# A nanobody against an HTH gntR-type domain-containing protein

Our target is an HTH gntR-type domain-containing protein: MIEQMRVDRSAPTLRELTLEKLRDAISQGFYRPGDRLIERTLCDQLGVSRTVVREVLRHLETEGLVETVAHSGPIVARLDPEQVQEIYEIRALLESEAARACAQLATPALMKQLREIRKEIEDAFDESDFRRVLAYTERFYEAMFAGGHKLMMHQVVKSLNGRINQLRSVTISSPGRGAESNREMNRLLSAIAKKDGDAAAAASLEHVRRAASIAMAALAEQESDQSA

Our starting nanobody, numbered sequentially along the chain, is: EVQLVESGGGLVQPGGSLTLSCAASGFTFGPPFMAWYRQAPGKKRELVAGVFNSGWKNYMDSVKGRFTISRDNAKNSVYLQMNSLRAEDTAVYYCAAFGKVPGSPYRTYWGQGTLVTVSS

Folding the sequences together gives this model.
């Protein structure tokens, strides 16, 4: 009995790899919102044991990417329009206040960092490298929240990152969105450089509102039963 | 049971104005998102403007500053004020509501469309 409590070093590594694979598959749309996550099917697809799948599903549930539905079991978390609206409202409240504070506290070192991250995002859009767009977008917000001394607000937004990245994956690939997003972020960066907190908050809010509209329109089209 | 009824389309000269209206019925709770789409001949249907039940609004770039979307949550109605109309605004305009009724998943409900023609 006591000997069975020993930690097996190989098991955590396999769980971590499986977790990353399944998380990526959900974020990239291979498993769609509402899809049932059947343990046996996942074992076959991922090449891992049922114990590993079960633990990965529990972990993804704590991240909000999986939800358990009575009589149906685990499913990919749905992005219904009410949840999407609330996610964007949370982003608007926290990101706009972080932008305001960041502008009020901006230093030359912070501005250099933000400009470098933004250049990477622009290059990634030009190359249609949407994984890099997502990664550097997260780094931009990390620097902005830190620059505004809003680390607890950033932790709240980060708790929603799985769902936020699902929505960003849809919006960043829309035609023309790269150029539009770059203009929105340029206004934000300019406001931060001028230490104009109100303008920074307004630019952040406009960016979030535009993203919300694009995401909602995309979800509405996916759920449509239109005939033409 | 869900119905969306558009009105306000017609023939108008360039530079003119029209107000489109859409009344939605059959929803138990107001839809979170209502929108106007348009479809010009030979083109895909495209989002023109959307409004959330919270009042958040957004517009396609070519209509910003000329069109104003609004909604009346008590009536589940959405309006599109179209000013400074151009020939390229000619299209069938569709009202859309993204919502649910009891026992159904979220889906998009569409009106029948109303024709707007901008011509001299």
């Amino acid at each position: 009995m006591i000997e069975q409590m020993r930690v097996d070093r190989s098991a955590p590594t396999l769980r971590e790899l499986t977790l990353e694979k399944l998380r990526d598959a959900i974020s990239q749309g291979f498993y769609r919102p509402g899809d049932r996550l059947i343990e046996r099917t996942l074992c076959d697809q991922l090449g891992v044991s049922r114990t590993v799948v079960r633990e990965v599903l529990r972990h993804l549930e704590t991240e909000g990417l999986v939800e358990t539905v009575a009589h149906s079991g685990p499913i990919v978390a749905r992005l219904d329009p009410e949840q999407v609206q609330e996610i964007y409202e949370i982003r608007a409240l926290l990101e706009s206040e972080a932008a305001r504070a960041c502008a009020q506290l901006a230093t030359p070192a912070l501005m250099k960092q933000l400009r470098e991250i933004r250049k990477e995002i622009e290059d990634a859009f030009d190359e249609s490298d949407f994984r890099r767009v997502l990664a550097y977008t997260e780094r931009f917000y990390e620097a902005m929240f830190a620059g505004g001394h809003k680390l607890m607000m950033h932790q709240v937004v980060k708790s929603l990152n799985g769902r936020i990245n699902q929505l960003r994956s849809v919006t960043i690939s829309s035609p023309g969105r790269g150029a539009e997003s770059n203009r929105e972020m340029n206004r934000l960066l300019s406001a931060i450089a001028k230490k104009d907190g109100d303008a920074a908050a307004a630019a952040s809010l406009e960016h979030v509102r535009r993203a919300a509209s694009i995401a909602m329109a995309a979800l509405a089209e996916q759920e449509s039963d239109q005939s033409a | 049971e869900v119905q969306l009824v558009e009105s306000g389309g017609g023939l108008v000269q360039p530079g003119g104005s029209l107000t489109l209206s859409c009344a939605a019925s059959g929803f138990t709770f107001g839809p979170p998102f209502m929108a106007w789409y348009r479809q010009a001949p030979g083109k895909k249907r495209e989002l023109v403007a959307g409004v959330f039940n919270s009042g958040w609004k957004n517009y396609m770039d070519s209509v910003k500053g000329r069109f104003t979307i609004s909604r009346d949550n008590a009536k589940n109605s959405v309006y599109l004020q179209m000013n400074s109309l151009r020939a390229e605004d000619t299209a069938v305009y569709y009202c859309a509501a993204f919502g649910k009724v009891p026992g159904s998943p979220y889906r998009t409900y569409w009106g029948q469309g109303t024709l707007v023609t901008v011509s001299s």

Every structure here is modelled, and every statement about binding is a prediction drawn from those models, not a measurement.

## The aromatic side chains of the loops

Our first trial changes the binder's phenylalanine 33 to arginine, phenylalanine 52 to leucine and tryptophan 56 to phenylalanine. Against the target, this variant is predicted to perform worse than the start, our working design. Both original phenylalanines touch target Met216, and the tryptophan lies against two helical stretches. The variant has no reliable pose, so we cannot apportion blame.

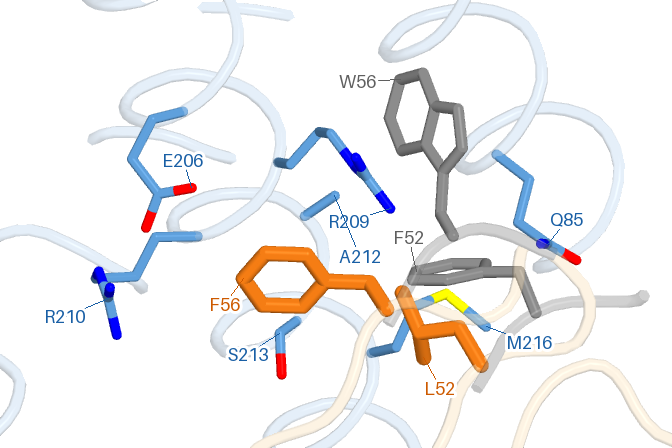
Tryptophan 56 to phenylalanine and phenylalanine 52 to leucine, old side chains gray and new orange, with target Gln85, Arg209 and Met216 in blue. These views use one predicted model apiece and draw its polar contacts as dashes; the description keeps to bonds found in a majority of the models.

Now take tryptophan 56 to phenylalanine alone. With it in place, the modelled target is engaged far worse. Trp56, in CDR2, rests against target Tyr88, Glu89, Ala92, Arg209 and Ala212. The smaller ring may not span that surface, though we have no dependable pose to check.

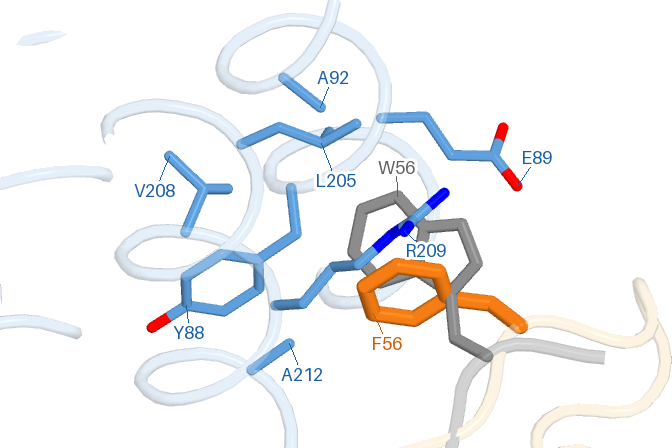
Tryptophan 56 to phenylalanine, with target Tyr88, Glu89, Ala92, Arg209 and Ala212.

In CDR3, we change phenylalanine 98 to isoleucine. Predicted affinity is roughly maintained. Isoleucine keeps target Pro81, Met216 and Ala220 but loses Leu219 and Glu223, suggesting that a smaller hydrophobic group can supply the essential packing. The working design keeps Phe98.

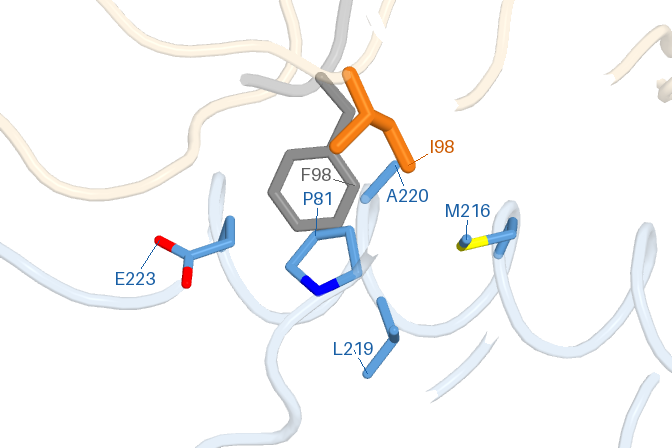
Phenylalanine 98 to isoleucine, with target Pro81, Met216, Leu219, Ala220 and Glu223.

Next come tryptophan 56 to histidine and asparagine 58 to aspartate. Predicted binding deteriorates sharply. The large ring becomes smaller and more polar, and we replace an amide that hydrogen-bonds to target Arg210 and the Arg209 backbone. Whether aspartate can pair with Arg210 stays unresolved, because the variant's placement is uncertain.

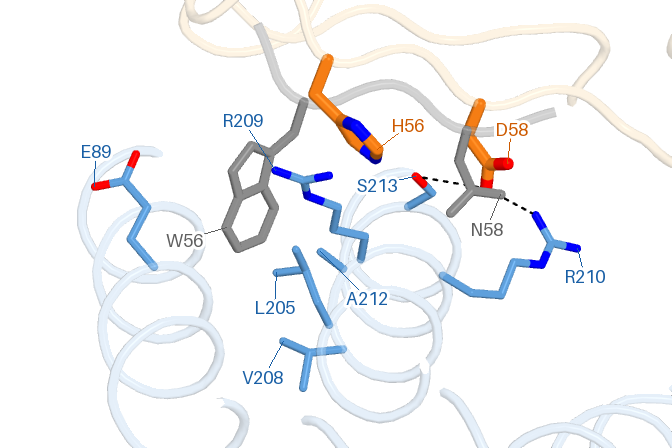
Tryptophan 56 to histidine and asparagine 58 to aspartate, with target Glu89, Arg209, Arg210 and Ser213.

What about tryptophan 56 to leucine? It seems to hurt predicted binding, and again no trustworthy pose emerges. Leucine is hydrophobic but lacks tryptophan's broad, flat face. Notice that it costs less than phenylalanine, so simply keeping a ring is no protection.

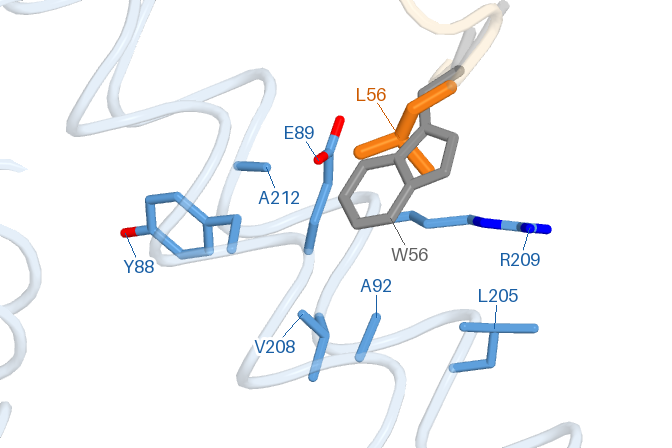
Tryptophan 56 to leucine, with target Tyr88, Glu89, Ala92, Arg209 and Ala212.

We then combine tryptophan 56 to isoleucine, tyrosine 106 to leucine and arginine 107 to glycine. Per the model, this probably impairs recognition. In CDR3, Tyr106 lies along target Asp80, Pro81 and Glu82, hydrogen-bonding to the last, while binder Arg107 only grazes target Glu223. The new contacts are uncertain, and the start remains our working design.

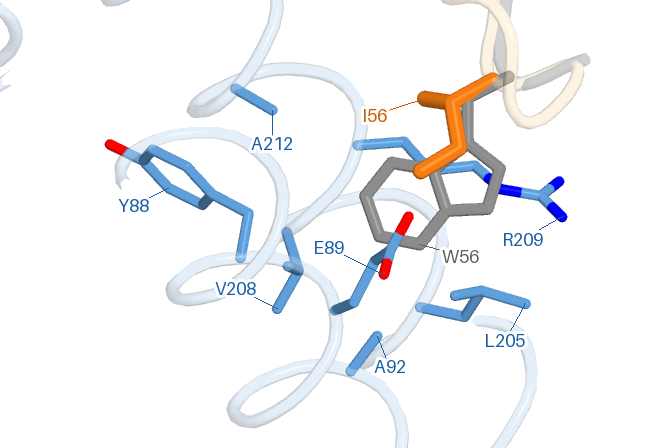
Tryptophan 56 to isoleucine, laid onto the earlier design's pose, with target Tyr88, Glu89 and Arg209.

## CDR2 and CDR3 against the target's helices

The next trial changes serine 54 to isoleucine. Against the target, this variant is predicted to perform far better. The CDR2 serine hardly reaches target Gln85 and Glu89, whereas isoleucine packs against both, plausibly using the carbon stems of those polar side chains. Although binder Asn58 and Tyr59 lose contacts with target Arg210, Ile54 enters the working design.

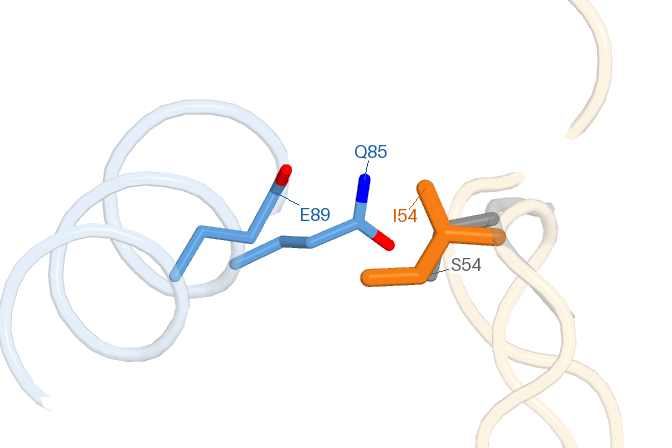
Serine 54 to isoleucine, with target Gln85 and Glu89.

Now consider phenylalanine 33 to tyrosine, phenylalanine 98 to arginine and threonine 108 to asparagine. With these in place, predicted engagement is far worse. The original residues cover a largely nonpolar target patch around Met216 and Ala220, and the threonine hydrogen-bonds to the Ala220 backbone. More polar groups may suit it poorly, but no clear pose confirms that.

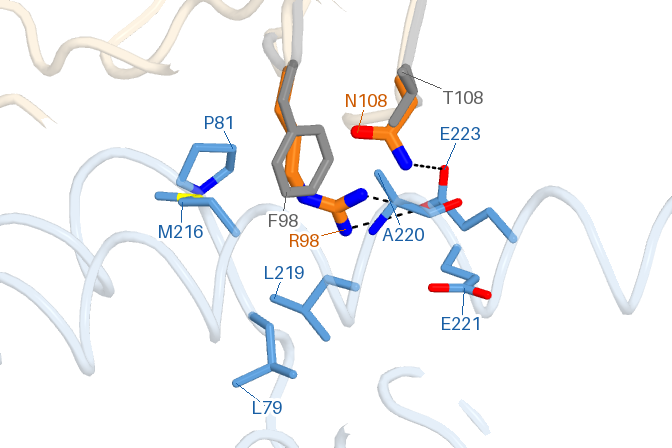
Phenylalanine 98 to arginine and threonine 108 to asparagine, with target Pro81, Met216, Ala220 and Glu223.

We pair phenylalanine 52 to leucine with serine 104 to arginine. Predicted affinity increases, and both substitutions carry forward. The phenylalanine contacts target Gln85, Ala212, Ser213 and Met216, while leucine keeps only Met216. Position 104, in CDR3, makes no lasting contact either way. Binder Phe33 gains target Ala220, but other contacts disappear, so the gain has no clear structural explanation.

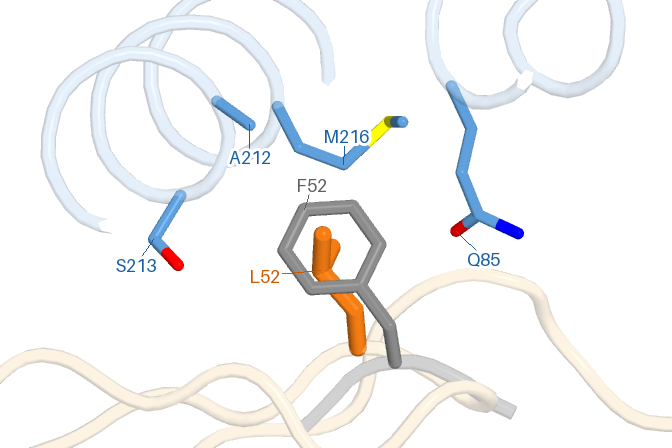
Phenylalanine 52 to leucine, with target Gln85, Ala212, Ser213 and Met216.

Next are lysine 57 to threonine, phenylalanine 98 to serine and tyrosine 106 to leucine. Relative to the working design, computed binding deteriorates greatly. The lysine only brushes target Ser213, but both rings touch target Pro81, and leucine cannot replace tyrosine's hydrogen bond to Glu82. Losing the rings is a plausible cause, though the variant cannot be placed reliably.

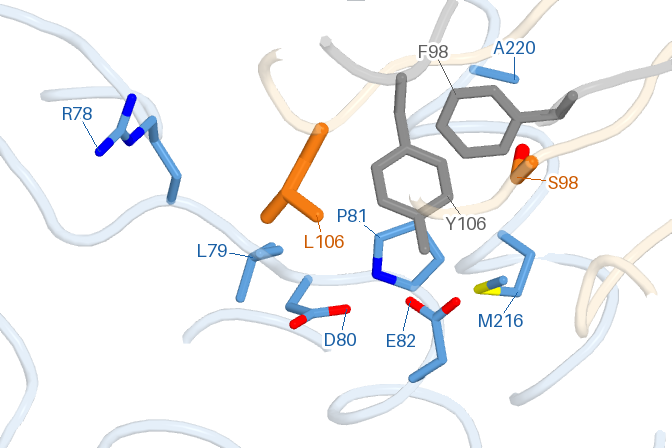
Tyrosine 106 to leucine and phenylalanine 98 to serine, with target Pro81, Glu82, Met216 and Ala220.

Another trial joins asparagine 53 to leucine, phenylalanine 98 to serine and arginine 107 to glycine. This seems to hurt predicted binding badly. Leu53 hydrogen-bonds to target Gln85 through its backbone, and position 107 remains marginal. Ser98, however, retains only target Pro81, and binder Tyr106 and Thr108 lose their hydrogen bonds. That suggests a loosened CDR3, without isolating one substitution.

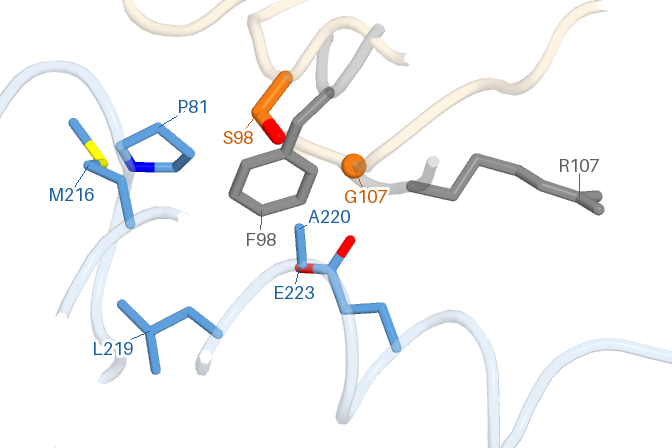
Phenylalanine 98 to serine and arginine 107 to glycine, with target Pro81, Met216, Ala220 and Glu223.

## CDR1, CDR2 and their neighbours

Take lysine 57 to threonine by itself. Per the model, recognition probably stays intact. Either side chain just skims target Ser213, which fits a position contributing little. The working design is unchanged.

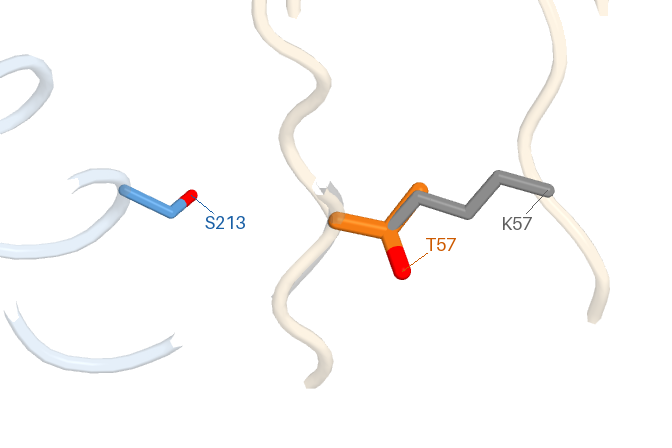
Lysine 57 to threonine, with target Ser213.

In CDR1, we change proline 32 to glutamine. The variant is predicted to perform worse against the target. Proline lightly touches target Pro81, Glu82 and Gln85, while glutamine finds no stable partner. The pose shifts, and binder Asn53 and Ile54 lose contacts with target Gln85. Perhaps proline's rigidity helps position the loop.

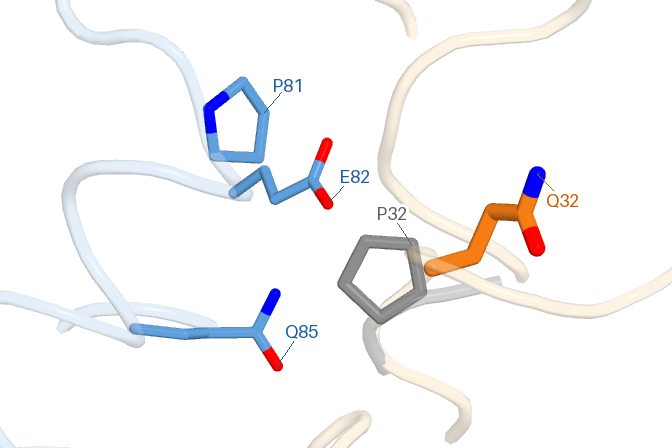
Proline 32 to glutamine, with target Pro81, Glu82 and Gln85.

Back in CDR2, we combine asparagine 53 to glutamate, lysine 57 to threonine and asparagine 58 to serine. With these in place, predicted engagement is better, and all three join the working design. Asn58 by now scarcely reaches target Ser213 and Ile214, whereas Ser58 hydrogen-bonds to target Arg210. Glu53 holds target Gln85 through its backbone. Since Thr57 alone is about neutral, the other substitutions are likelier contributors, but we cannot separate them.

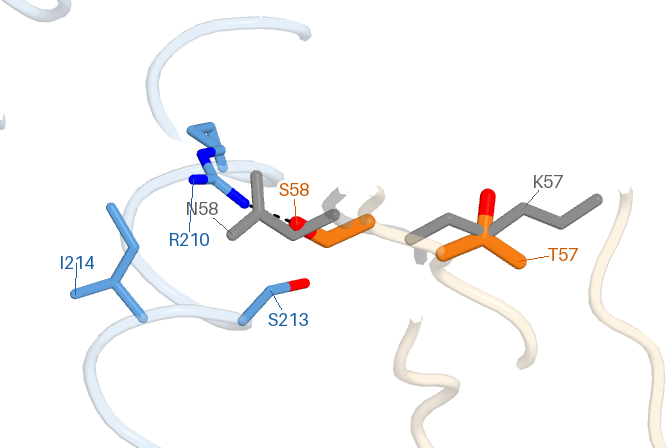
Asparagine 58 to serine and lysine 57 to threonine, with target Arg210, Ser213 and Ile214.

Now come proline 32 to serine, leucine 52 to tyrosine and isoleucine 54 to leucine. Predicted affinity decreases steeply. Tyr52 adds hydrogen bonds to the target backbone at Ala212 and Ser213, but the pose moves. Ser32 loses target Pro81, and Leu54 loses target Gln85 and Glu89. The new bonds apparently do not repay the lost packing.

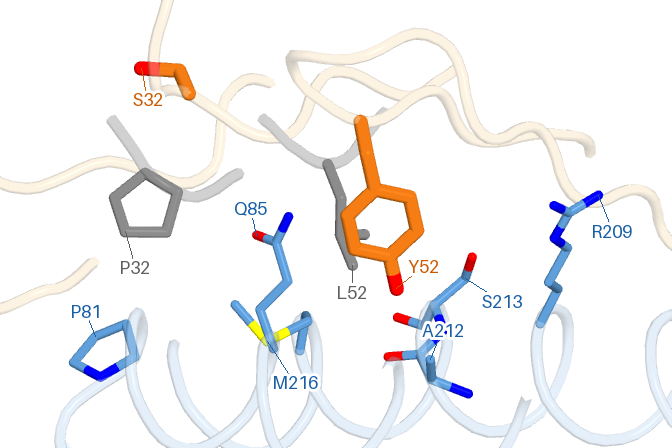
Leucine 52 to tyrosine and proline 32 to serine, with target Pro81, Gln85, Ala212 and Ser213.

At the same positions, we try proline 32 to methionine, leucine 52 to histidine and isoleucine 54 to serine. Modelled binding deteriorates severely. His52 hydrogen-bonds to target Gln85 and Ser213, which leucine only grazes. But Met32 leaves target Pro81, and Ser54 merely brushes target Glu89. Undoing the favorable isoleucine substitution probably contributes.

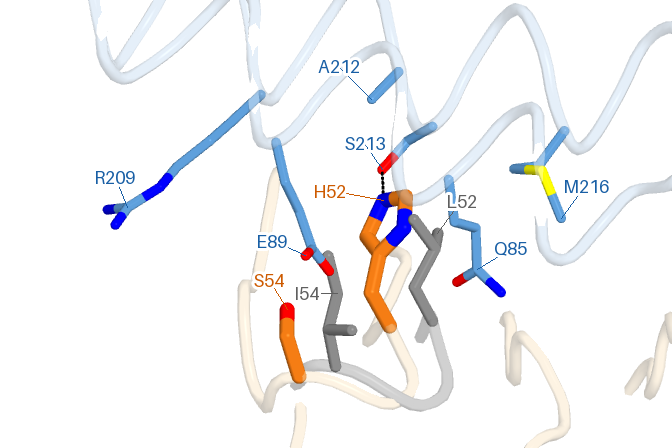
Leucine 52 to histidine and isoleucine 54 to serine, with target Gln85, Glu89, Ala212 and Ser213.

Consider phenylalanine 33 to glutamate, serine 58 to aspartate and phenylalanine 98 to leucine. Together they seem to hurt predicted binding greatly. Asp58 forms a salt bridge with target Arg210, yet Glu33 loses target Ala217 and Ala220, and Leu98 loses target Met216 and Glu223. Thinner packing and a charge against a nonpolar surface may outweigh the ion pair.

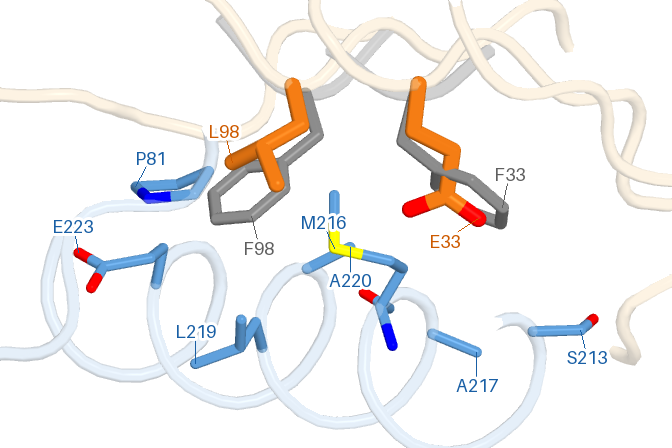
Phenylalanine 98 to leucine and phenylalanine 33 to glutamate, with target Pro81, Met216, Ala217 and Ala220.

## The whole interface

The best design in this ranked series carries Leu52, Glu53, Ile54, Thr57, Ser58 and Arg104: EVQLVESGGGLVQPGGSLTLSCAASGFTFGPPFMAWYRQAPGKKRELVAGVLEIGWTSYMDSVKGRFTISRDNAKNSVYLQMNSLRAEDTAVYYCAAFGKVPGRPYRTYWGQGTLVTVSS

It is predicted to bind far better than the start, with moderate confidence in the modelled interface.

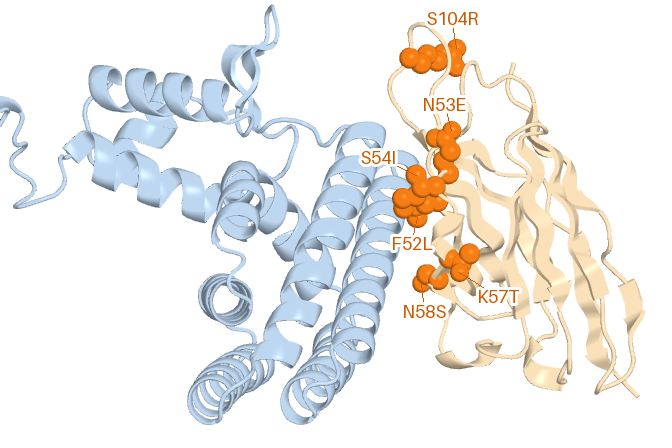
The final complex, target pale blue and binder pale orange, with side chains that differ from the start as orange spheres.

So what does this target want? The predictions favor hydrophobic packing against its helices. The clearest evidence, from single substitutions, supports binder Trp56 across target Tyr88, Ala92 and Arg209, and binder Ile54 against target Gln85 and Glu89. Binder position 32 prefers proline, position 98 accepts phenylalanine or isoleucine, and position 57 takes lysine or threonine.

The combined substitutions point more tentatively to binder Phe33 over target Met216 and Ala220, a modest hydrophobic side chain at binder position 52, and a small hydrogen-bonding one at 58, facing target Arg210. They also favor keeping binder Tyr106 and Thr108, which hydrogen-bond to target Glu82 and the Ala220 backbone.

On the binder, the predictions argue against shrinking Trp56, putting polar or charged groups at 33 or 98, and trading established packing for an extra hydrogen bond or salt bridge.